# Nanobody substitutions at the interface with a YcaO domain-containing protein

The target is a YcaO domain-containing protein from Thermomonosporaceae.

Target sequence: MRHLDLLAVALKARGWRYVRLYGSGEFAVPVPLLWVYASGVTDDAGALVSVLATSGGAWGYHDARWGRYGFLAPCGDAKAAAERVDRFLKQRLFPGTW

Starting nanobody, numbered sequentially along the chain: EVQLVESGGGLVQPGGSLTLSCAASGFTDPPPLMAWYRQAPGKKRELVAGILRPGVTVYMDSVKGRFTISRDNAKNSVYLQMNSLRAEDTAVYYCATSEEDGGNIVYESDYDLWGQGTLVTVSS

Predicted starting complex, target first:
Amino acid sequence: MRHLDLLAVALKARGWRYVRLYGSGEFAVPVPLLWVYASGVTDDAGALVSVLATSGGAWGYHDARWGRYGFLAPCGDAKAAAERVDRFLKQRLFPGTW
Amino acid sequence: EVQLVESGGGLVQPGGSLTLSCAASGFTDPPPLMAWYRQAPGKKRELVAGILRPGVTVYMDSVKGRFTISRDNAKNSVYLQMNSLRAEDTAVYYCATSEEDGGNIVYESDYDLWGQGTLVTVSS
């Protein structure tokens, strides 16, 4: 959850919007998620981001649709992670525009 | 102007079923999160179920397996299928969303747009 919040702040600074699905004591959720999207996009386009352990015992941001195969960036440097997620999103949402 | 309009409430016997609908109008984009809350007389309003635009859901424990939230982004609508209804499900049911980003689907205070509510009564 803390890793997701750091990423969310960094992505908002890059112009992305987001919604959180984090559990509380009253509402457990299976896996905390961050949904990141662009203004004006009307379909399901965007990224569902989770935090999963990597093989080295560290934590990484992942595209939740692909689970452990969806690695996007290591946790620990949210600005660097946001750069990689930003590129990932732009390639998916706006192919051929750069 | 944006608004939420609930429908589908009514009187039903225990064990029965109802489908609630919430139509969201005035939105340029489908709302990123939608939720159903309910409030019984003399009780706090509580989250029943929530759904994100890409279809990820959350449920309160007492309704898991009985209620299903769904959405139709083309119609800007969200639905609550309620099965195996019990007397304790009697409440006014509210549809809710937020126009601000950064909200958490499980925090009531992050919802800033609410419908007027639809009454569900479960009684013999």
């Amino acid at each position: 959850m803390r890793h997701l919040d750091l990423l969310a702040v960094a992505l908002k600074a890059r112009g992305w919007r987001y919604v959180r699905l984090y559990g509380s004591g009253e509402f457990a959720v299976p896996v905390p998620l961050l949904w990141v999207y662009a203004s004006g996009v009307t379909d399901d386009a965007g990224a569902l981001v989770s935090v999963l352990a990597t093989s080295g015992g560290a934590w990484g941001y992942h595209d939740a649709r692909w689970g452990r195969y969806g690695f996007l960036a290591p946790c620990g440097d949210a600005k660097a992670a946001a750069e990689r997620v930003d590129r990932f999103l732009k390639q998916r949402l706006f192919p051929g525009t750069w | 102007e944006v608004q939420l309009v609930e429908s589908g409430g009514g009187l039903v016997q225990p064990g029965g079923s109802l489908t609630l609908s919430c139509a969201a109008s005035g939105f340029t984009d489908p709302p990123p999160l939608m939720a159903w809350y309910r409030q019984a007389p003399g009780k706090k309003r509580e989250l029943v179920a929530g759904i994100l635009r890409p279809g990820v859901t959350v449920y309160m424990d007492s309704v898991k397996g009985r209620f299903t939230i769904s959405r139709d982004n083309a119609k800007n609508s969200v639905y609550l299928q309620m099965n195996s209804l019990r007397a304790e499900d009697t409440a006014v049911y509210y549809c809710a969303t937020s126009e601000e980003d950064g909200g958490n689907i499980v925090y009531e205070s992050d919802y800033d747009l609410w419908g007027q509510g639809t009454l569900v009564t479960v009684s013999s």

All structures and outcomes are computed, not measured, with each effect inferred by comparing how predicted interfaces score.

## Contacts across the three CDRs

The first round combines Asp29→Ser in the binder's CDR1 with Val56→Met in CDR2, and predicted affinity is essentially unchanged. Ser29 gives up a hydrogen bond to the backbone of target Gly40. Val56 lies against target Leu21, Leu33 and Leu48, whereas methionine retains only Leu48. These losses appear tolerable, but the starting design remains the parent sequence.

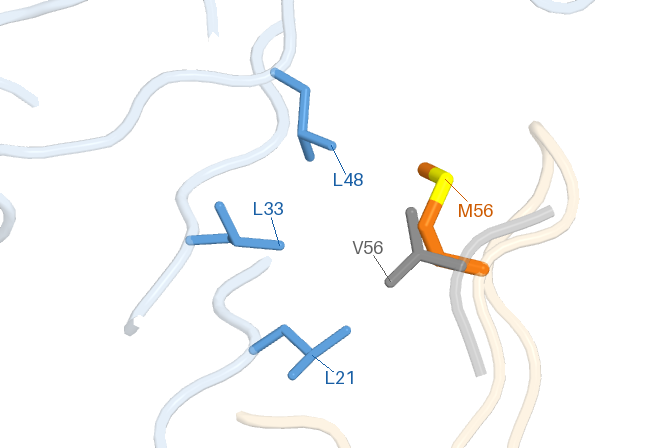
Val56→Met, with the old side chain in gray, the new one in orange, and target Leu21, Leu33 and Leu48 in blue. Only one of the repeated predictions is pictured each time, with dashes for its possible hydrogen bonds; the text goes by what most predictions agree on, which may be fewer bonds.

With Arg53→Tyr in CDR2 and Gly102→Tyr in CDR3, the design ranks far worse. In the parent sequence, Arg53 rests on target Trp35 and hydrogen-bonds to the Val41 backbone, while Gly102 bonds through its backbone to target Tyr18 and Arg20. The variant cannot be placed reliably. A bulky ring may fit poorly at either site, but the two effects cannot be separated.

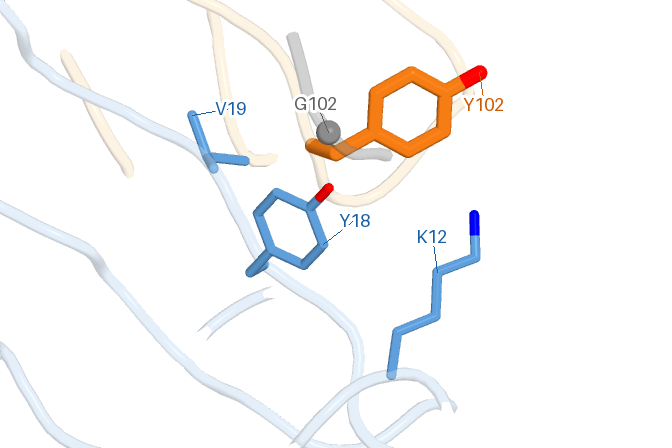
Gly102→Tyr, superimposed on the parent pose, with target Lys12, Tyr18 and Val19.

Predicted affinity falls with Ile105→Pro alone in CDR3. Both residues contact target Leu21, but proline, which has no amide hydrogen, loses the main-chain hydrogen bond to target Arg20. CDR1 also loses packing against target Val19 and Gly40, so the cost may extend beyond that bond.

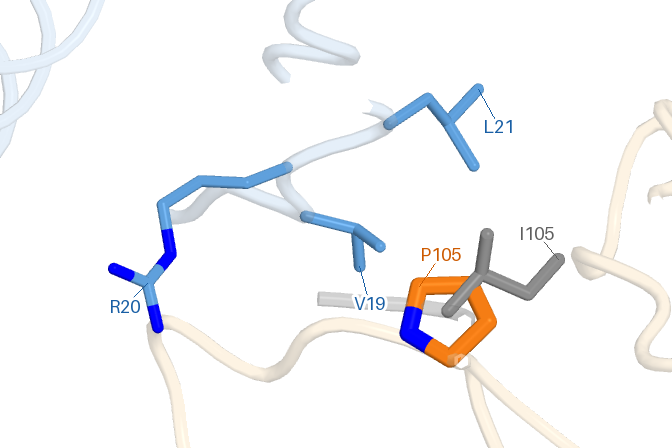
Ile105→Pro beside target Val19, Arg20 and Leu21.

Pairing Leu33→Phe in CDR1 with Val106→Asn in CDR3 leaves the ranking about the same. Phenylalanine preserves the contact with target Val19. Asparagine stays against target Phe27, as valine does, and adds hydrogen bonds to the backbone of Gly23, Glu26 and Phe27 in that loop. Binder Leu52 and Val56 lose contact with target Leu21, however, possibly offsetting the gain. Neither substitution is kept.

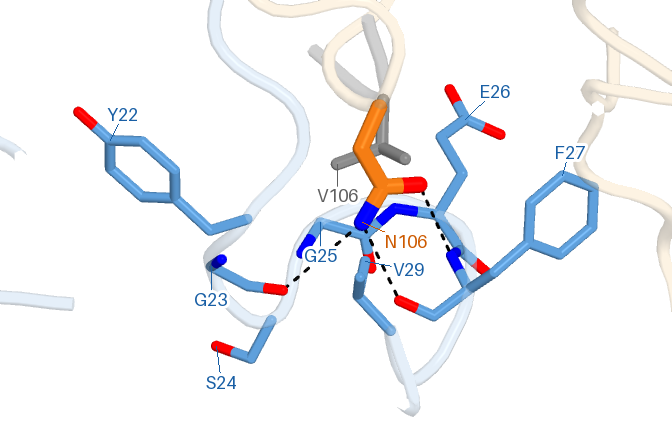
Val106→Asn at the target loop that includes Gly23, Glu26 and Phe27.

The variant with Thr57→Glu in CDR2 and Asp101→Glu in CDR3 scores below the parent sequence. Neither residue at position 57 engages the target consistently. Asp101 forms a salt bridge with target Lys12, while the longer glutamate pairs with target Arg17 instead, and binder Pro54 loses target Leu48. The changed pairing or the added negative charge could be responsible.

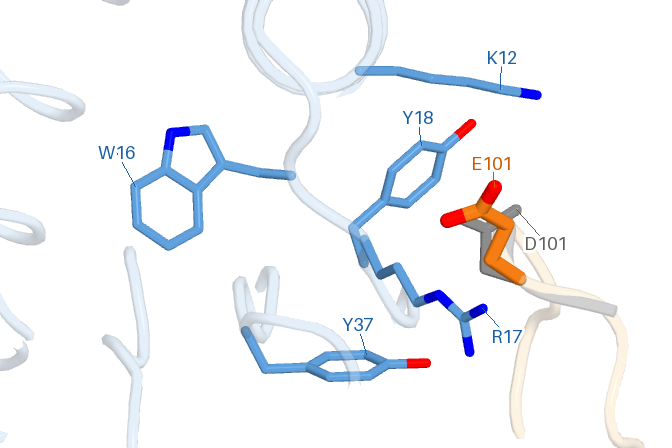
Asp101→Glu among target Lys12, Trp16, Arg17 and Tyr18.

Leu33→Ala in CDR1 and Val56→Lys in CDR2 yield a design predicted to bind worse. Alanine no longer reaches target Val19, and lysine holds none of valine's contacts with the target leucines. CDR1 also loses target Tyr37 and Gly40. Shrinking one hydrophobic side chain and charging another probably removes useful nonpolar packing.

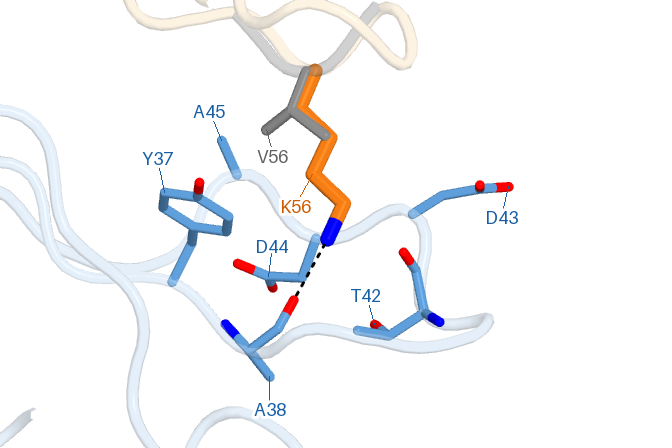
Val56→Lys, with the earlier binder overlaid on the new pose, near target Tyr37, Thr42, Asp43 and Asp44.

## CDR3 along the target strand from Arg17 to Leu21

Glu100→Asp makes no appreciable difference to predicted affinity and is not retained. Glutamate has no stable partner on the target, and aspartate only grazes target Arg17, consistent with a peripheral position.

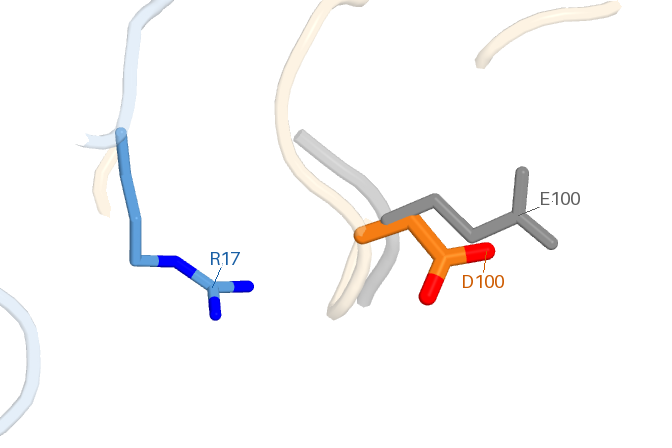
Glu100→Asp near target Arg17.

The next round introduces Glu99→Trp and Asn104→Val, and the design ranks worse. Position 99 loses its backbone hydrogen bond to target Arg17. Val104 still lies against target Arg20 but, lacking a side-chain amide, cannot reproduce asparagine's bond to the backbone of target Tyr22. Either polar loss may matter, as may the accompanying loss of CDR1 contacts.

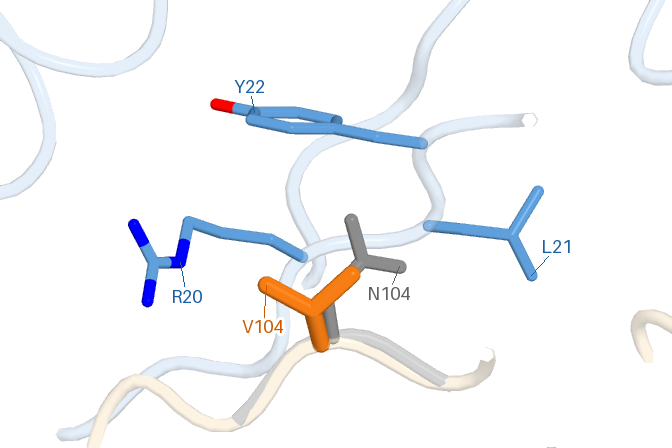
Asn104→Val alongside target Arg20, Leu21 and Tyr22.

When Asp101→Asn is combined with Ile105→Pro, predicted affinity rises, and this variant becomes the parent sequence. Asn101 stays against target Arg17 and trades the salt bridge with target Lys12 for a hydrogen bond to the Tyr18 backbone. Pro105 keeps target Leu21, and binder Leu52 gains target Trp35. Because proline alone is unfavorable, the gain points to asparagine, whose neutral amide may better suit the edge of this strand.

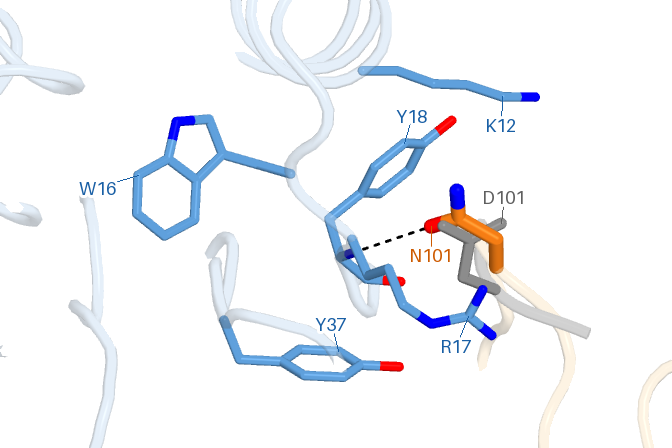
Asp101→Asn with target Lys12, Trp16, Arg17 and Tyr18.

Glu100→Asp together with Tyr107→Asp scores far below the new parent sequence. Asp100 hydrogen-bonds to target Arg17 and Ser39, but binder Glu99 and Asn101 lose contacts with that arginine, and binder Arg53 loses its bond to target Val41. Asp107 lacks tyrosine's light contact with target Arg20 and Gly23. The earlier tolerance of Glu100→Asp implicates Asp107 or the combination, although the parent sequence has since changed.

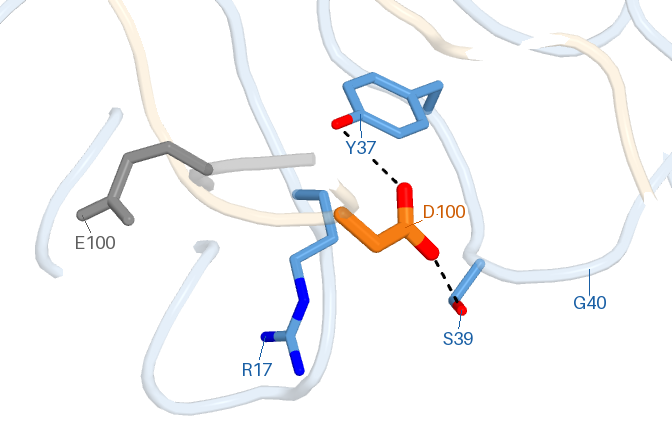
Glu100→Asp, with the earlier binder overlaid on the new pose, near target Arg17, Tyr37, Ser39 and Gly40.

A design carrying only Tyr107→Arg ranks level with the parent sequence and is set aside. Arginine brings a positive charge close to target Arg20. Binder Asn104 loses its packing on that residue, while binder Pro105 gains target Val19. Any repulsion appears small or compensated.

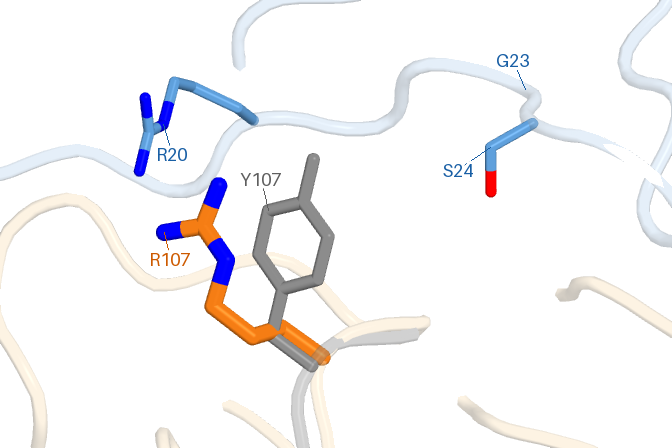
Tyr107→Arg near target Arg20, Gly23 and Ser24.

Predicted affinity holds steady with Asp29→Ser in CDR1 and Glu100→Val in CDR3, and neither is carried forward. Serine drops aspartate's faint contacts with target Gly40 and Thr42. Valine, like glutamate, merely brushes target Arg17 and Tyr18, so neither acidic side chain seems important here.

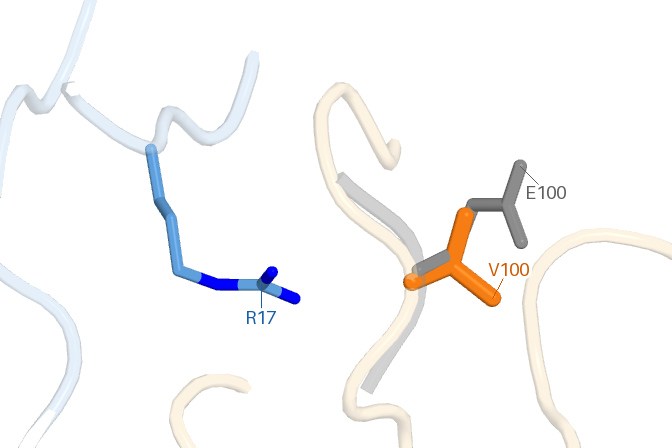
Glu100→Val beside target Arg17.

With Glu100→Lys and Gly103→Ala, the nanobody is predicted to bind better, and both enter the parent sequence. Lys100 remains at the margin of target Arg17 and Tyr18, and Ala103 preserves the main-chain bond to target Arg20. Binder Asn101 gains packing on target Tyr18, while binder Asn104 loses it on target Arg20. These small shifts do not clearly explain the gain. Alanine may stiffen the loop, but neither substitution is tested alone.

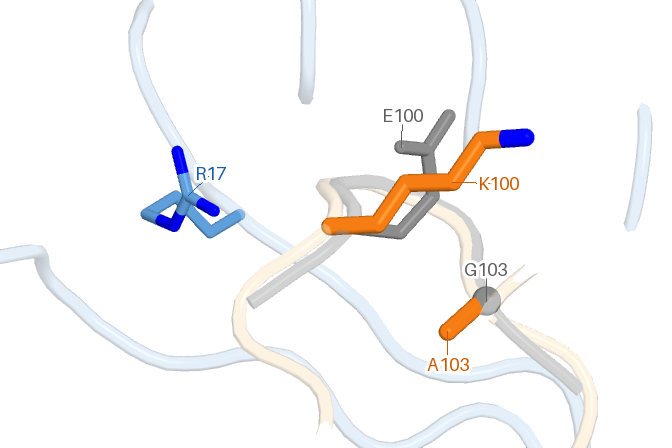
Gly103→Ala and Glu100→Lys with target Arg17.

## CDR3 between target Lys12 and the Phe27 loop

Pro105→Asp and Val106→Asp are introduced together, and predicted affinity falls steeply. The original residues cover target Leu21 and Phe27, respectively, whereas the variant has no dependable binding geometry. Adjacent carboxylates would probably be costly to bury against this hydrophobic surface.

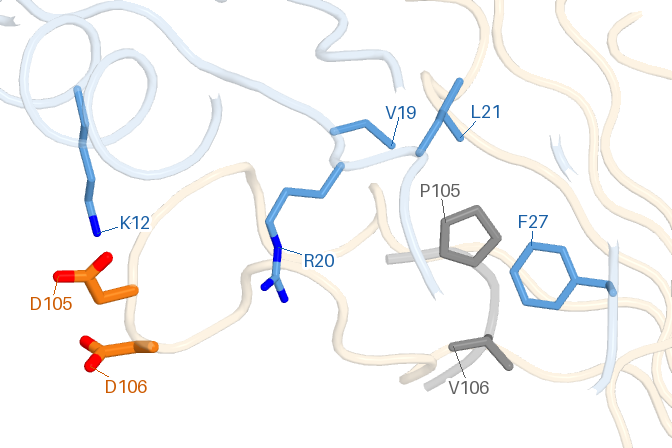
Pro105→Asp and Val106→Asp, superimposed on the parent pose, with target Val19, Arg20, Leu21 and Phe27.

The reversion Asn101→Asp ranks worse than the parent sequence. Aspartate keeps the packing on target Arg17 and Tyr18 and the bond to the Tyr18 backbone, and it adds salt bridges with target Lys12 and Arg17. The contacts therefore do not account for the decline. One possibility is that stripping water from the charged group costs more than the salt bridges return. Asn101 stays.

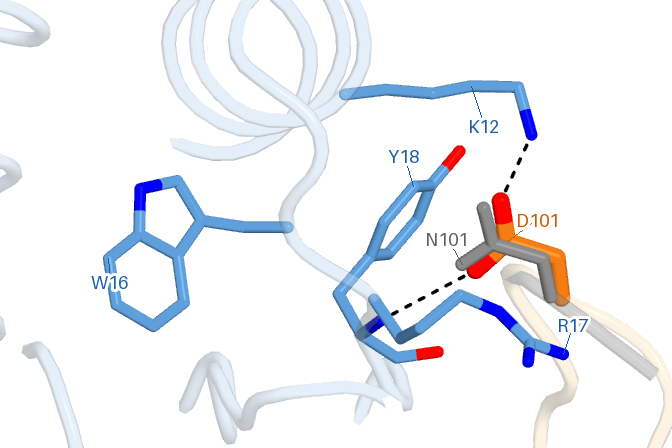
Asn101→Asp among target Lys12, Trp16, Arg17 and Tyr18.

Val106→Gly scores above the parent sequence and is adopted. Valine sits against target Phe27, while glycine only skims target Ser24, Glu26 and Phe27. Binder Asn104 and Pro105 now meet the Phe27 ring, and framework Leu47 reaches target Glu26. Removing the side chain plausibly gives neighboring residues the room or flexibility to settle against this loop.

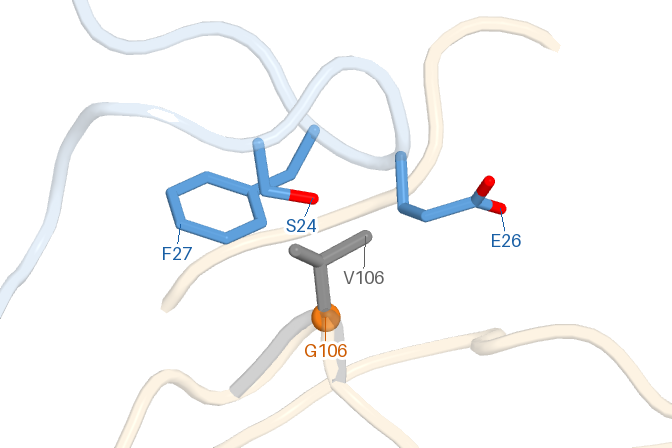
Val106→Gly facing target Ser24, Glu26 and Phe27.

## The interface as a whole

The best design carries Glu100→Lys, Asp101→Asn, Gly103→Ala, Ile105→Pro and Val106→Gly, all in CDR3. It ranks far better than the starting nanobody, and its interface is predicted with confidence.

Final sequence: EVQLVESGGGLVQPGGSLTLSCAASGFTDPPPLMAWYRQAPGKKRELVAGILRPGVTVYMDSVKGRFTISRDNAKNSVYLQMNSLRAEDTAVYYCATSEKNGANPGYESDYDLWGQGTLVTVSS

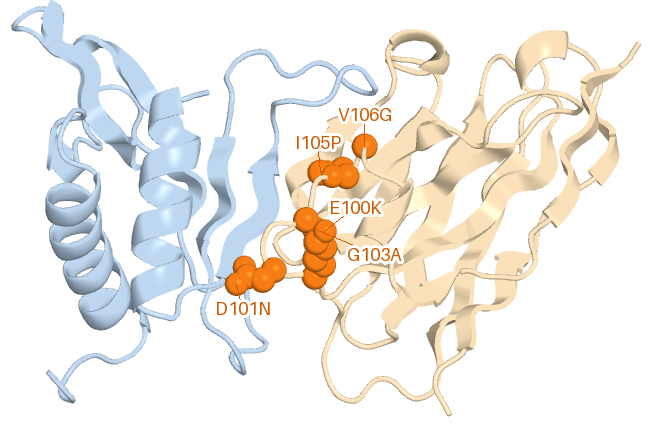
The final complex, with the target in pale blue, the binder in pale orange and side chains that differ from the start as orange spheres.

The predictions favor a CDR3 that follows the target from Arg17 to Tyr22, bonding through the binder backbone at positions 99, 102 and 103 and through asparagines at 101 and 104. Neutral asparagine is preferred to aspartate at 101 despite the basic target residues nearby. Small residues fit at 102 and 103, and a nonpolar residue at 105 covers target Leu21, although proline is not shown to help by itself. Glycine is favored at 106, where its neighbors can then contact target Phe27. Position 100 accepts varied side chains.

Outside CDR3, the favored design keeps nonpolar residues at binder positions 32, 52, 54 and 56 against target Val19, Leu21, Trp35, Tyr37 and Leu48, with binder Arg53 bonded to the target Val41 backbone.

On the evidence of paired substitutions, where individual blame is uncertain, the predictions disfavor aspartates at binder positions 105 to 107, tyrosines at 53 and 102, glutamates at 57 and 101, Trp99 with Val104, and Ala33 with Lys56. Overall, they favor backbone hydrogen bonding and close nonpolar packing over additional salt bridges.